# Substitutions in a nanobody against a colicin D immunity protein domain

A methionine lies in a patch of helical, nonpolar residues bordered by acidic side chains and an arginine. This is the site on the target, a colicin D immunity protein domain-containing protein from Chloroflexota, and the binder is a 126-residue nanobody. None of the designs has been made or assayed, so all structures and binding effects are computed predictions.

Target sequence: MEFSCDDLVSAIAEHLAGRLSRKQLAAWAFDRFYELEQGEIIVPPEEEAVIRDALDDLMFADDAPFVLSEGELRQLMERLAQV

Starting nanobody: QVQLVESGGGLVQAGGSLRLSCAASGRRHSLLVMGWYRQAPGKQRELVAAITILGETSYGDFVKGRFTISRGNAKNTVYLQMNSLSVEDTAVYYCAATNLLLTPDERSDPSAYSYWGQGTQVTVSS

Folding the sequences together gives this model.
Amino acid sequence: MEFSCDDLVSAIAEHLAGRLSRKQLAAWAFDRFYELEQGEIIVPPEEEAVIRDALDDLMFADDAPFVLSEGELRQLMERLAQV
Amino acid sequence: QVQLVESGGGLVQAGGSLRLSCAASGRRHSLLVMGWYRQAPGKQRELVAAITILGETSYGDFVKGRFTISRGNAKNTVYLQMNSLSVEDTAVYYCAATNLLLTPDERSDPSAYSYWGQGTQVTVSS
Repeated sequence: MEFSCDDLVSAIAEHLAGRLSRKQLAAWAFDRFYELEQGEIIVPPEEEAVIRDALDDLMFADDAPFVLSEGELRQLMERLAQV
Repeated sequence: QVQLVESGGGLVQAGGSLRLSCAASGRRHSLLVMGWYRQAPGKQRELVAAITILGETSYGDFVKGRFTISRGNAKNTVYLQMNSLSVEDTAVYYCAATNLLLTPDERSDPSAYSYWGQGTQVTVSS
């Protein structure tokens, strides 16, 4: 199963649009991180480092002090869209 | 890298309607803003409508509620529903897109967009 930066952009966009809560986004990120570790999803090799860093940031972002602001999430979307 | 293909242009009578479509293709489809610009002969290219991946919209002042931009579920297609068309709407309509999450002011600046279609002609007859 393939996973890319585009999937992360979509998930963050769903959260910023109000269709996913902060907790739901974090849970989603944790599930993708777990699937990546288990080899159940594959990522483009050139995107792997960015994807792992983004998933790590997002899966903890439902709780202080790790909450990401809307501005930080917009910046993350731009970085992911440009890889 | 990204190709934008417009469709839906053509000839329509004043007061009529047209629906324009733009599909993006290519390796990466994370287009954070997509929109429509138009250019009539002898005029500068001007914003018609833009929509962000978050659903935020901007319209040119001349639109006056007549046009509606929307984005497909796959986020790689944008539509422009054009109602109550008049002769002044005759122009080439271009699809535009970028990987930057533009502010409302930036959405009206054609230099902010990285990708452009070849354009589709809309002609409104009286």

Numbering is sequential along each chain, with no antibody scheme. In the starting model, the binder's CDR1 places Arg28 and Ser30 at target Asp6, and Leu32 on target Met77, Glu78 and Ala81. From CDR2, Ile53 and Leu54 cover target Ala13, while Glu56 pairs with target Arg74. Leu101 of CDR3 also meets that arginine, and framework Lys75 pairs with target Glu14. Each trial modifies the running best, initially this design, and is compared with it.

## CDR1 and the surface around target Asp6

Trial 1, R28W/H29K/L54F, ranks worse. Binder Trp28 loses the arginine's salt bridge to target Asp6 and its hydrogen bond to the target's Leu80 backbone, while binder Lys29 settles against Asp6. Binder Phe54 reaches further, onto target Arg74 and Met77, and the salt bridge from binder Glu56 disappears. The ring may crowd that pairing, but the substitutions cannot be judged separately.

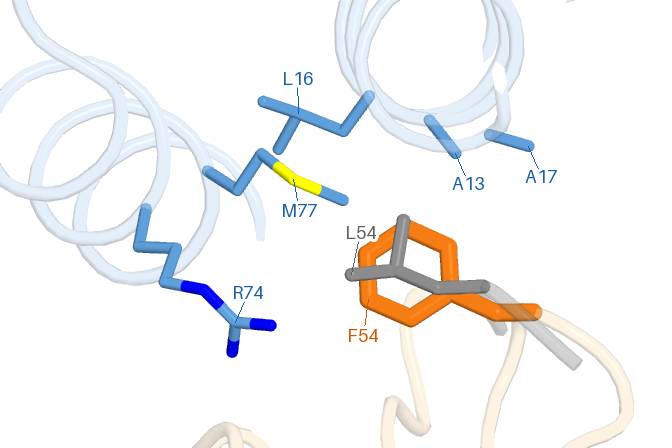
L54F near target Ala13, Leu16, Arg74 and Met77, with the old side chain in gray, the new one in orange and target residues in blue. Each close-up shows one of several predicted models, with close polar atoms joined by dashes; the text goes by what most predictions agree on, which may be fewer bonds.

In trial 2, R28L leaves predicted binding about unchanged. Leucine only grazes target Asp6, and binder Ser30 comes off target Ala81. However, binder Lys75 gains a salt bridge to Asp6, which may make up for the missing arginine.

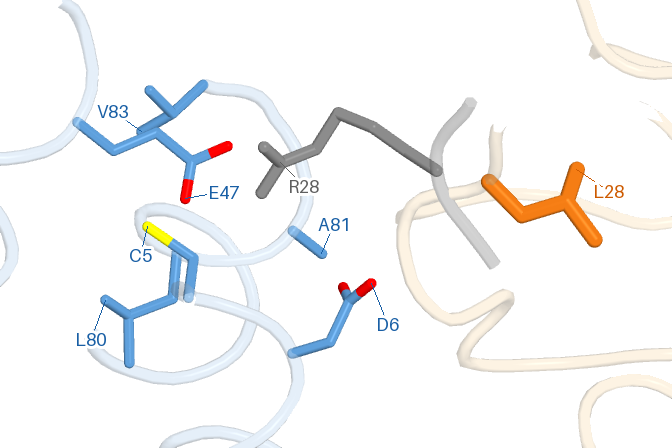
R28L beside target Asp6, Glu47, Leu80 and Ala81.

Trial 3, R28Q, ranks about level with the running best. Although glutamine can form hydrogen bonds, it hardly reaches target Asp6. Binder Lys75 again pairs with the aspartate, and binder His29 replaces Ser30 against target Ala81.

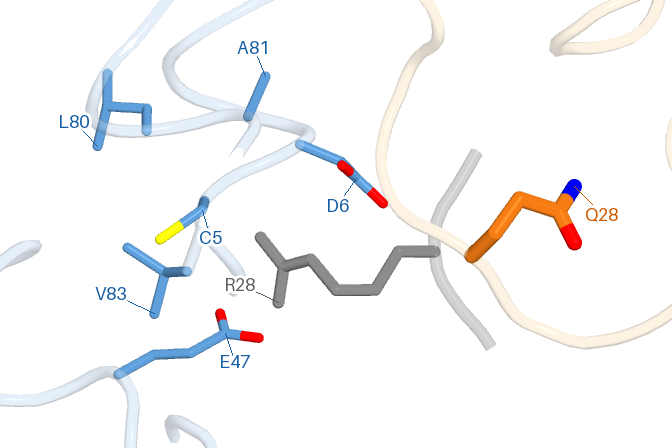
R28Q beside target Asp6, Glu47, Leu80 and Ala81.

Trial 4 introduces S30K, and the predicted effect is negative. The serine hydrogen-bonds to target Asp6 and fits against Val9 and Ala81. Lysine holds Asp6 through a backbone hydrogen bond and reaches target Ser10, but gives up the nonpolar contacts. New polar links from binder Arg27, Arg28 and His29 do not compensate, suggesting that a compact side chain fits better here.

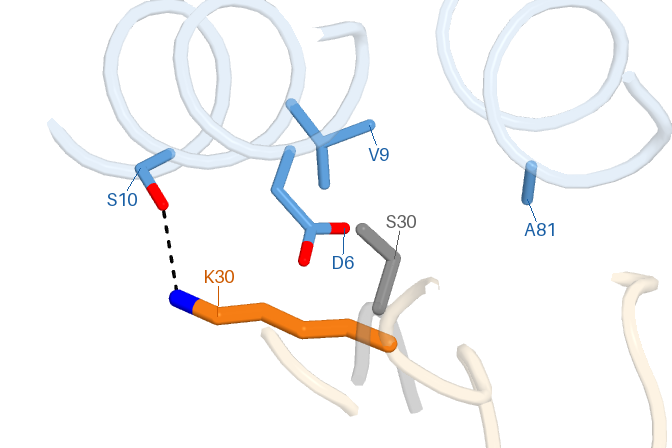
S30K among target Asp6, Val9, Ser10 and Ala81.

With R28V in trial 5, the predicted effect is roughly neutral. Valine makes little contact with target Asp6, binder Ser30 leaves target Ala81, and binder Lys75 takes over the salt bridge. Arg28 thus appears replaceable despite its attractive contacts. The starting design remains the running best.

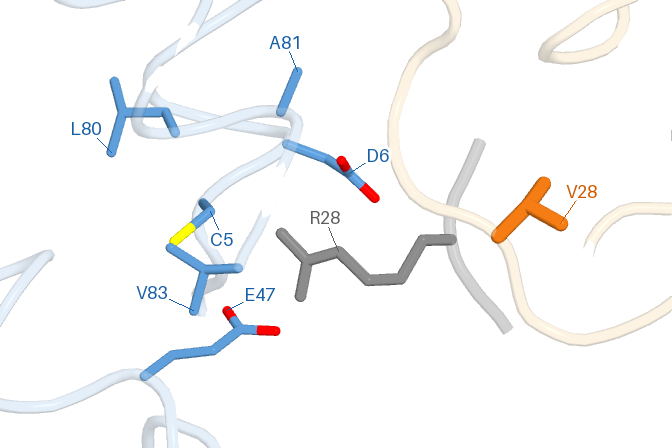
R28V beside target Asp6, Glu47, Leu80 and Ala81.

## The target helix from Arg74 to Ala81

Trial 6, L32E, ranks far worse. The leucine lies across target Met77, Glu78 and Ala81, whereas the variant cannot be placed reliably on the target. Its contacts are therefore unknown, but burying a carboxylate on nonpolar surface beside another glutamate is likely to be costly.

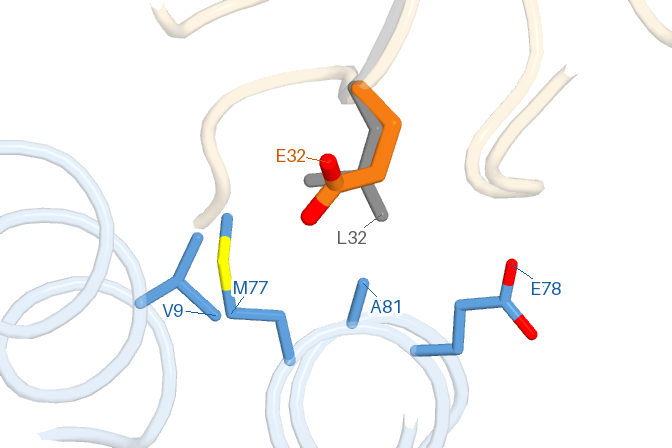
L32E overlaid on the earlier design's pose, with target Val9, Met77, Glu78 and Ala81.

In trial 7, L101K gives a much poorer predicted binder. Binder Leu101 rests against target Arg74 and makes a backbone hydrogen bond to Glu78. With lysine, no dependable binding arrangement emerges. Repulsion from the arginine and loss of nonpolar packing are plausible causes.

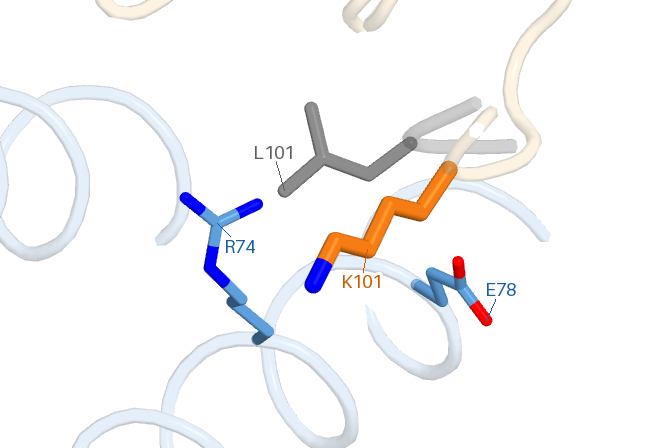
L101K overlaid on the earlier design's pose, with target Arg74 and Glu78.

Trial 8 combines L54E/E56D/L100S, and predicted binding is reduced. Binder Glu54 keeps target Leu16 but loses Ala13, and it takes over the salt bridge to target Arg74 as the shorter binder Asp56 disengages. Binder Ser100, like the leucine before it, only skims target Glu78 and Gln82. Contacts appear elsewhere with target Met77 and Gln82, yet a charge on the nonpolar patch may cost more than they return. No single substitution is isolated.

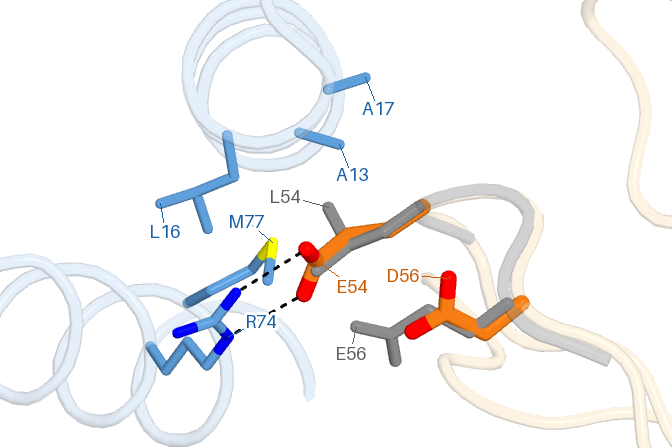
L54E/E56D near target Ala13, Leu16, Arg74 and Met77.

For L32K in trial 9, the predicted effect is strongly negative. The leucine's packing on target Met77, Glu78 and Ala81 gives way to a complex too uncertain to interpret. Lysine could in principle complement Glu78, so the similar result with either charge suggests that this position needs a hydrophobic residue.

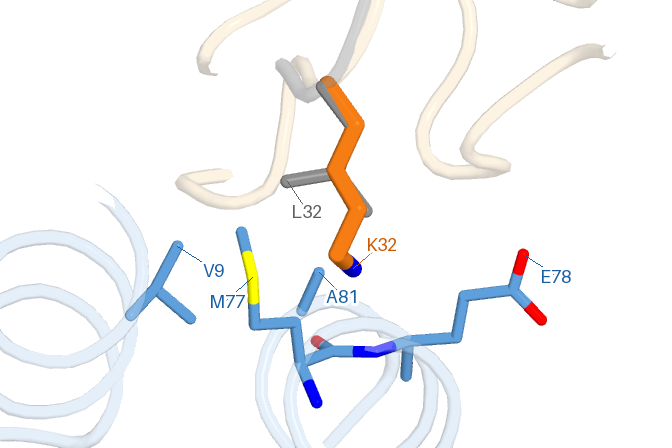
L32K overlaid on the earlier design's pose, with target Val9, Met77, Glu78 and Ala81.

Trial 10, E56W, is expected to hurt binding. The glutamate's salt bridge to target Arg74 is lost, and tryptophan finds no lasting contact in exchange. Aromatic rings can stack on arginine, but here the charge pair appears more useful.

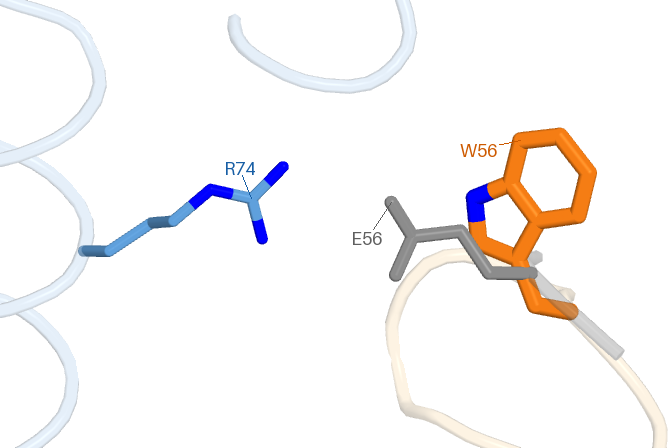
E56W beside target Arg74.

Trial 11 makes L32V, and predicted binding is greatly reduced. The shorter valine scarcely reaches target Met77 and Ala81. Binder Arg27 and His29 find new contacts, while binder Ser30 loses target Ala81 and binder Glu56 loses target Arg74. Hydrophobicity alone seems insufficient, and leucine's reach probably matters too.

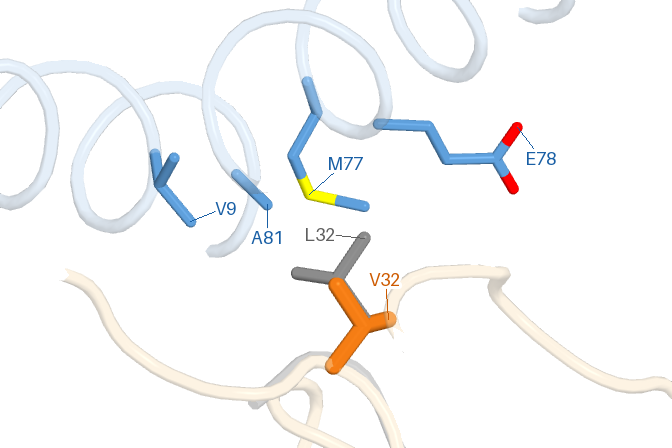
L32V among target Val9, Met77, Glu78 and Ala81.

## The acidic rim and the neighboring nonpolar patch

Trial 12, H29R/S30V/L100R, ranks better and becomes the running best. Binder Arg29 makes a backbone hydrogen bond to target Asp6, which the histidine only brushes, and binder Val30 trades the serine's hydrogen bond for packing on that aspartate. Binder Arg100 remains peripheral. Elsewhere, binder Arg27 gains a salt bridge to target Glu47 and a hydrogen bond to the Val83 backbone, and binder Asn99 bonds to the backbone of target Ala81. A reseated CDR1 may explain the gain, though credit cannot be divided among the substitutions.

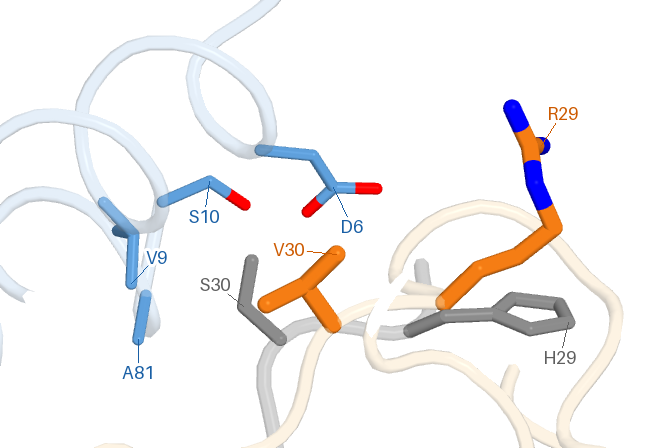
H29R/S30V among target Asp6, Val9, Ser10 and Ala81.

In trial 13, L54I improves predicted binding and is carried forward. Leucine covers target Ala13 and Leu16, whereas isoleucine covers Leu16, Ala17 and Met77. The two side chains are equal in size, so branching nearer the backbone probably gives a better fit across this nonpolar surface.

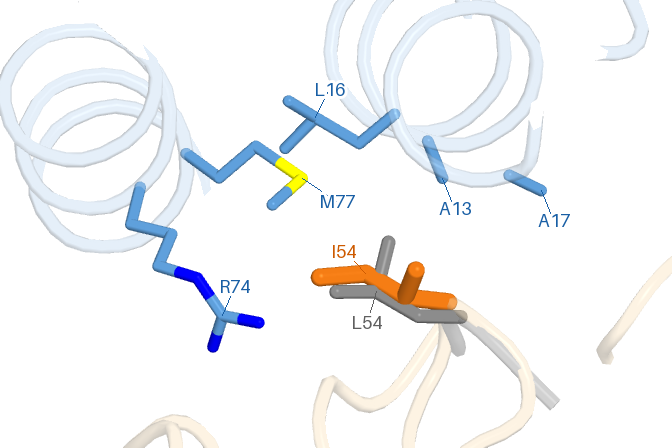
L54I against target Ala13, Leu16, Ala17 and Met77.

Trial 14, R28V/R29G/I54L, yields a far poorer predicted binder. The salt bridges from binder Arg28 to target Asp6 and Glu47 vanish, as does the backbone hydrogen bond of binder Arg29, and the replacements merely brush target Ala81. Binder Leu54 retreats to target Ala13 and Leu16, and binder Lys75 shifts from target Glu14 to Asp6. Undoing L54I probably contributes, and removing the adjacent arginines near acidic surface may add to the loss.

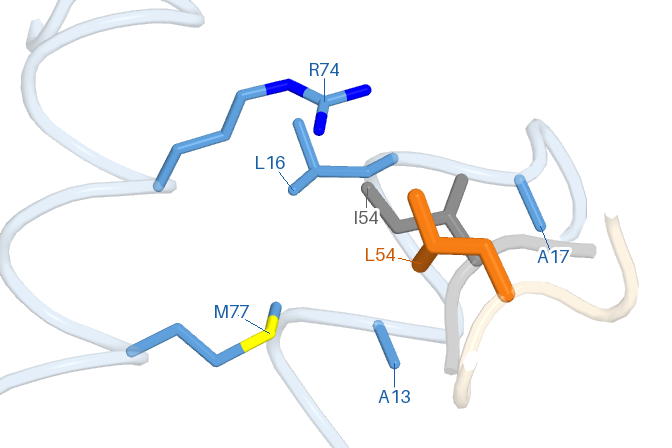
I54L against target Ala13, Leu16, Ala17 and Met77.

Trial 15 combines R27G/L32V/L101G and ranks far worse. In the running best, binder Arg27 pairs with target Glu46 and Glu47, while the leucines lie along the target helix from Arg74 to Ala81. The variant has no trustworthy placement. L32V alone is very damaging in trial 11, so the cost of the glycines remains unknown.

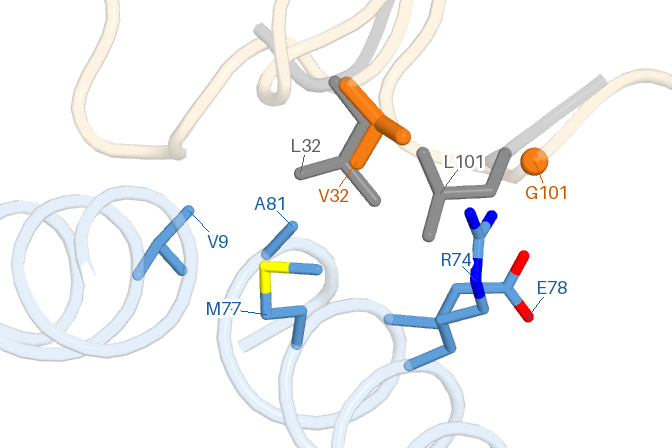
L32V/L101G overlaid on the earlier design's pose, with target Arg74, Met77, Glu78 and Ala81.

## The surface near the target's chain ends

With R100Y in trial 16, predicted binding is essentially unchanged. Arginine makes only glancing contact with target Glu78 and Gln82, while tyrosine lies against Gln82. This extra packing at the edge of the site seems to add little, and the running best keeps Arg100.

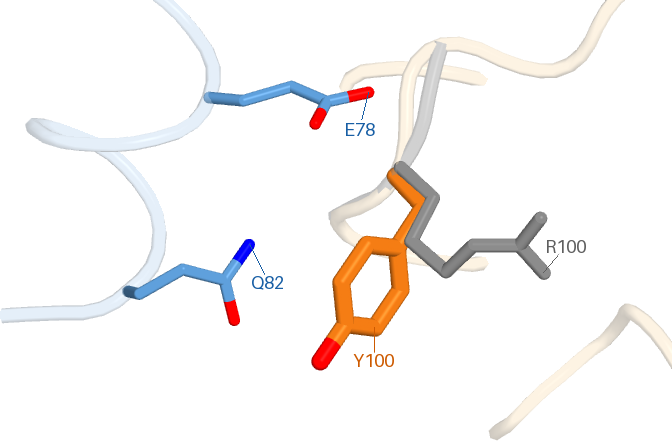
R100Y beside target Glu78 and Gln82.

Trial 17, R28T, has a positive predicted effect and is retained. Threonine gives up the salt bridges to target Asp6 and Glu47 and hardly meets the target, but binder Arg29 takes them over and packs against Asp6. Some contacts lapse, including that of binder Leu32 with target Met77. The benefit may come from making room for a better-placed arginine. The neutral substitutions in trials 2, 3 and 5 have histidine as their neighbor instead, so the gain need not be specific to threonine.

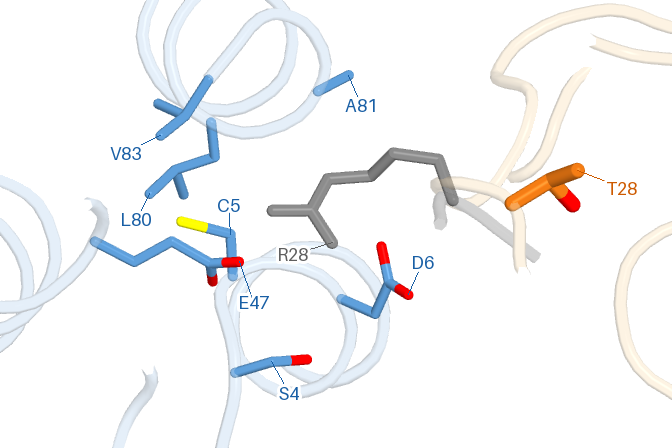
R28T near target Ser4, Asp6, Glu47 and Ala81.

In trial 18, L32H is expected to hurt binding severely. Histidine sits on target Val9 and Met77 in place of Glu78 and Ala81. Binder Arg29 loses its hold on target Asp6, and binder Ile54 comes off Met77. The flat, more polar ring appears to disturb the seating of both CDR1 and CDR2.

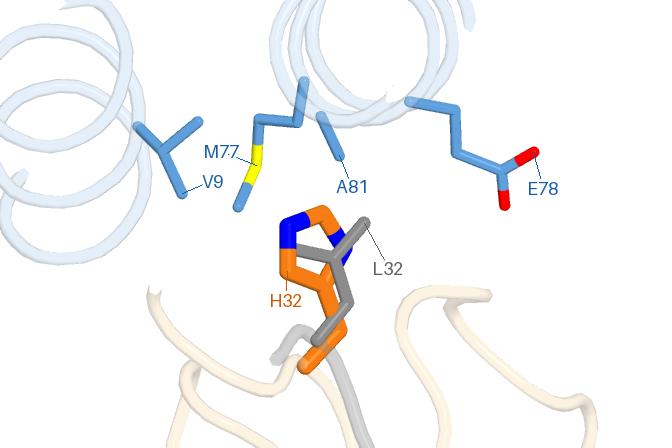
L32H among target Val9, Met77, Glu78 and Ala81.

Trial 19, R29G, ranks worse. Glycine forfeits the salt bridges to target Asp6 and Glu47 and only grazes Ala81. Binder Val30 gains packing and a backbone hydrogen bond at target Ala81 but loses its bond to Asp6, and CDR2 sheds contacts with target Ala13 and Met77. The result is consistent with binder Arg29 anchoring the loop at the acidic rim.

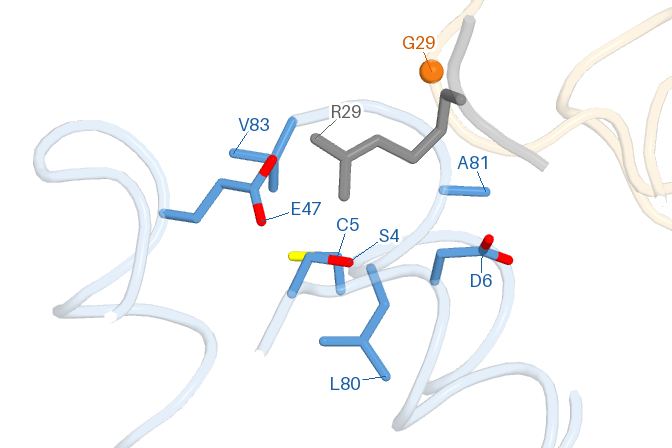
R29G near target Ser4, Asp6, Glu47 and Ala81.

## The interface as a whole

The overall best is the design from trial 17. It carries R28T/H29R/S30V/L54I/L100R, ranks far better than the start and has a confidently predicted interface.

Final nanobody: QVQLVESGGGLVQAGGSLRLSCAASGRTRVLLVMGWYRQAPGKQRELVAAITIIGETSYGDFVKGRFTISRGNAKNTVYLQMNSLSVEDTAVYYCAATNRLLTPDERSDPSAYSYWGQGTQVTVSS

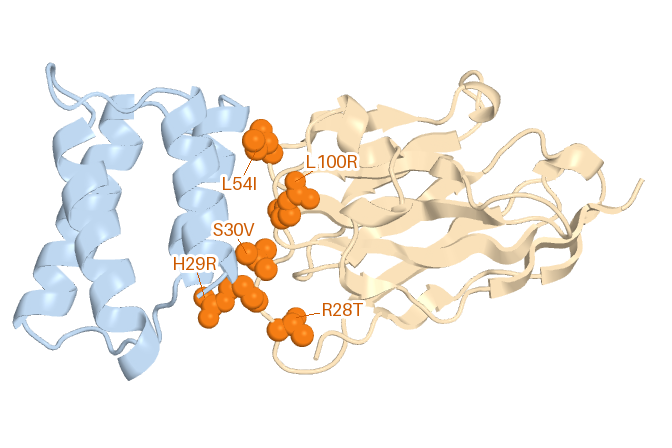
The final complex, with the target in pale blue, the binder in pale orange and side chains that differ from the start as orange spheres.

The predictions favor a closely fitted aliphatic center. Binder position 32 calls for leucine against target Glu78 and Ala81, since glutamate, lysine, valine and histidine all rank far worse. At binder position 54, isoleucine is preferred to leucine, and in the final model it covers target Ala13, Leu16, Ala17 and Met77 alongside binder Ile53. Binder Leu101 suits target Arg74 and Glu78 far better than lysine does.

Around this center, the predictions favor complementary charges: binder Glu56 for target Arg74, and binder Arg29 for target Asp6 and Glu47, with framework Lys75 also reaching Asp6. Compact residues, Thr28 and Val30, flank that binder arginine, while binder position 100 accepts arginine or tyrosine. The changes to avoid are charge or altered shape at Leu32, lysine at binder positions 30 and 101, and removal of a salt bridge that no neighbor can replace.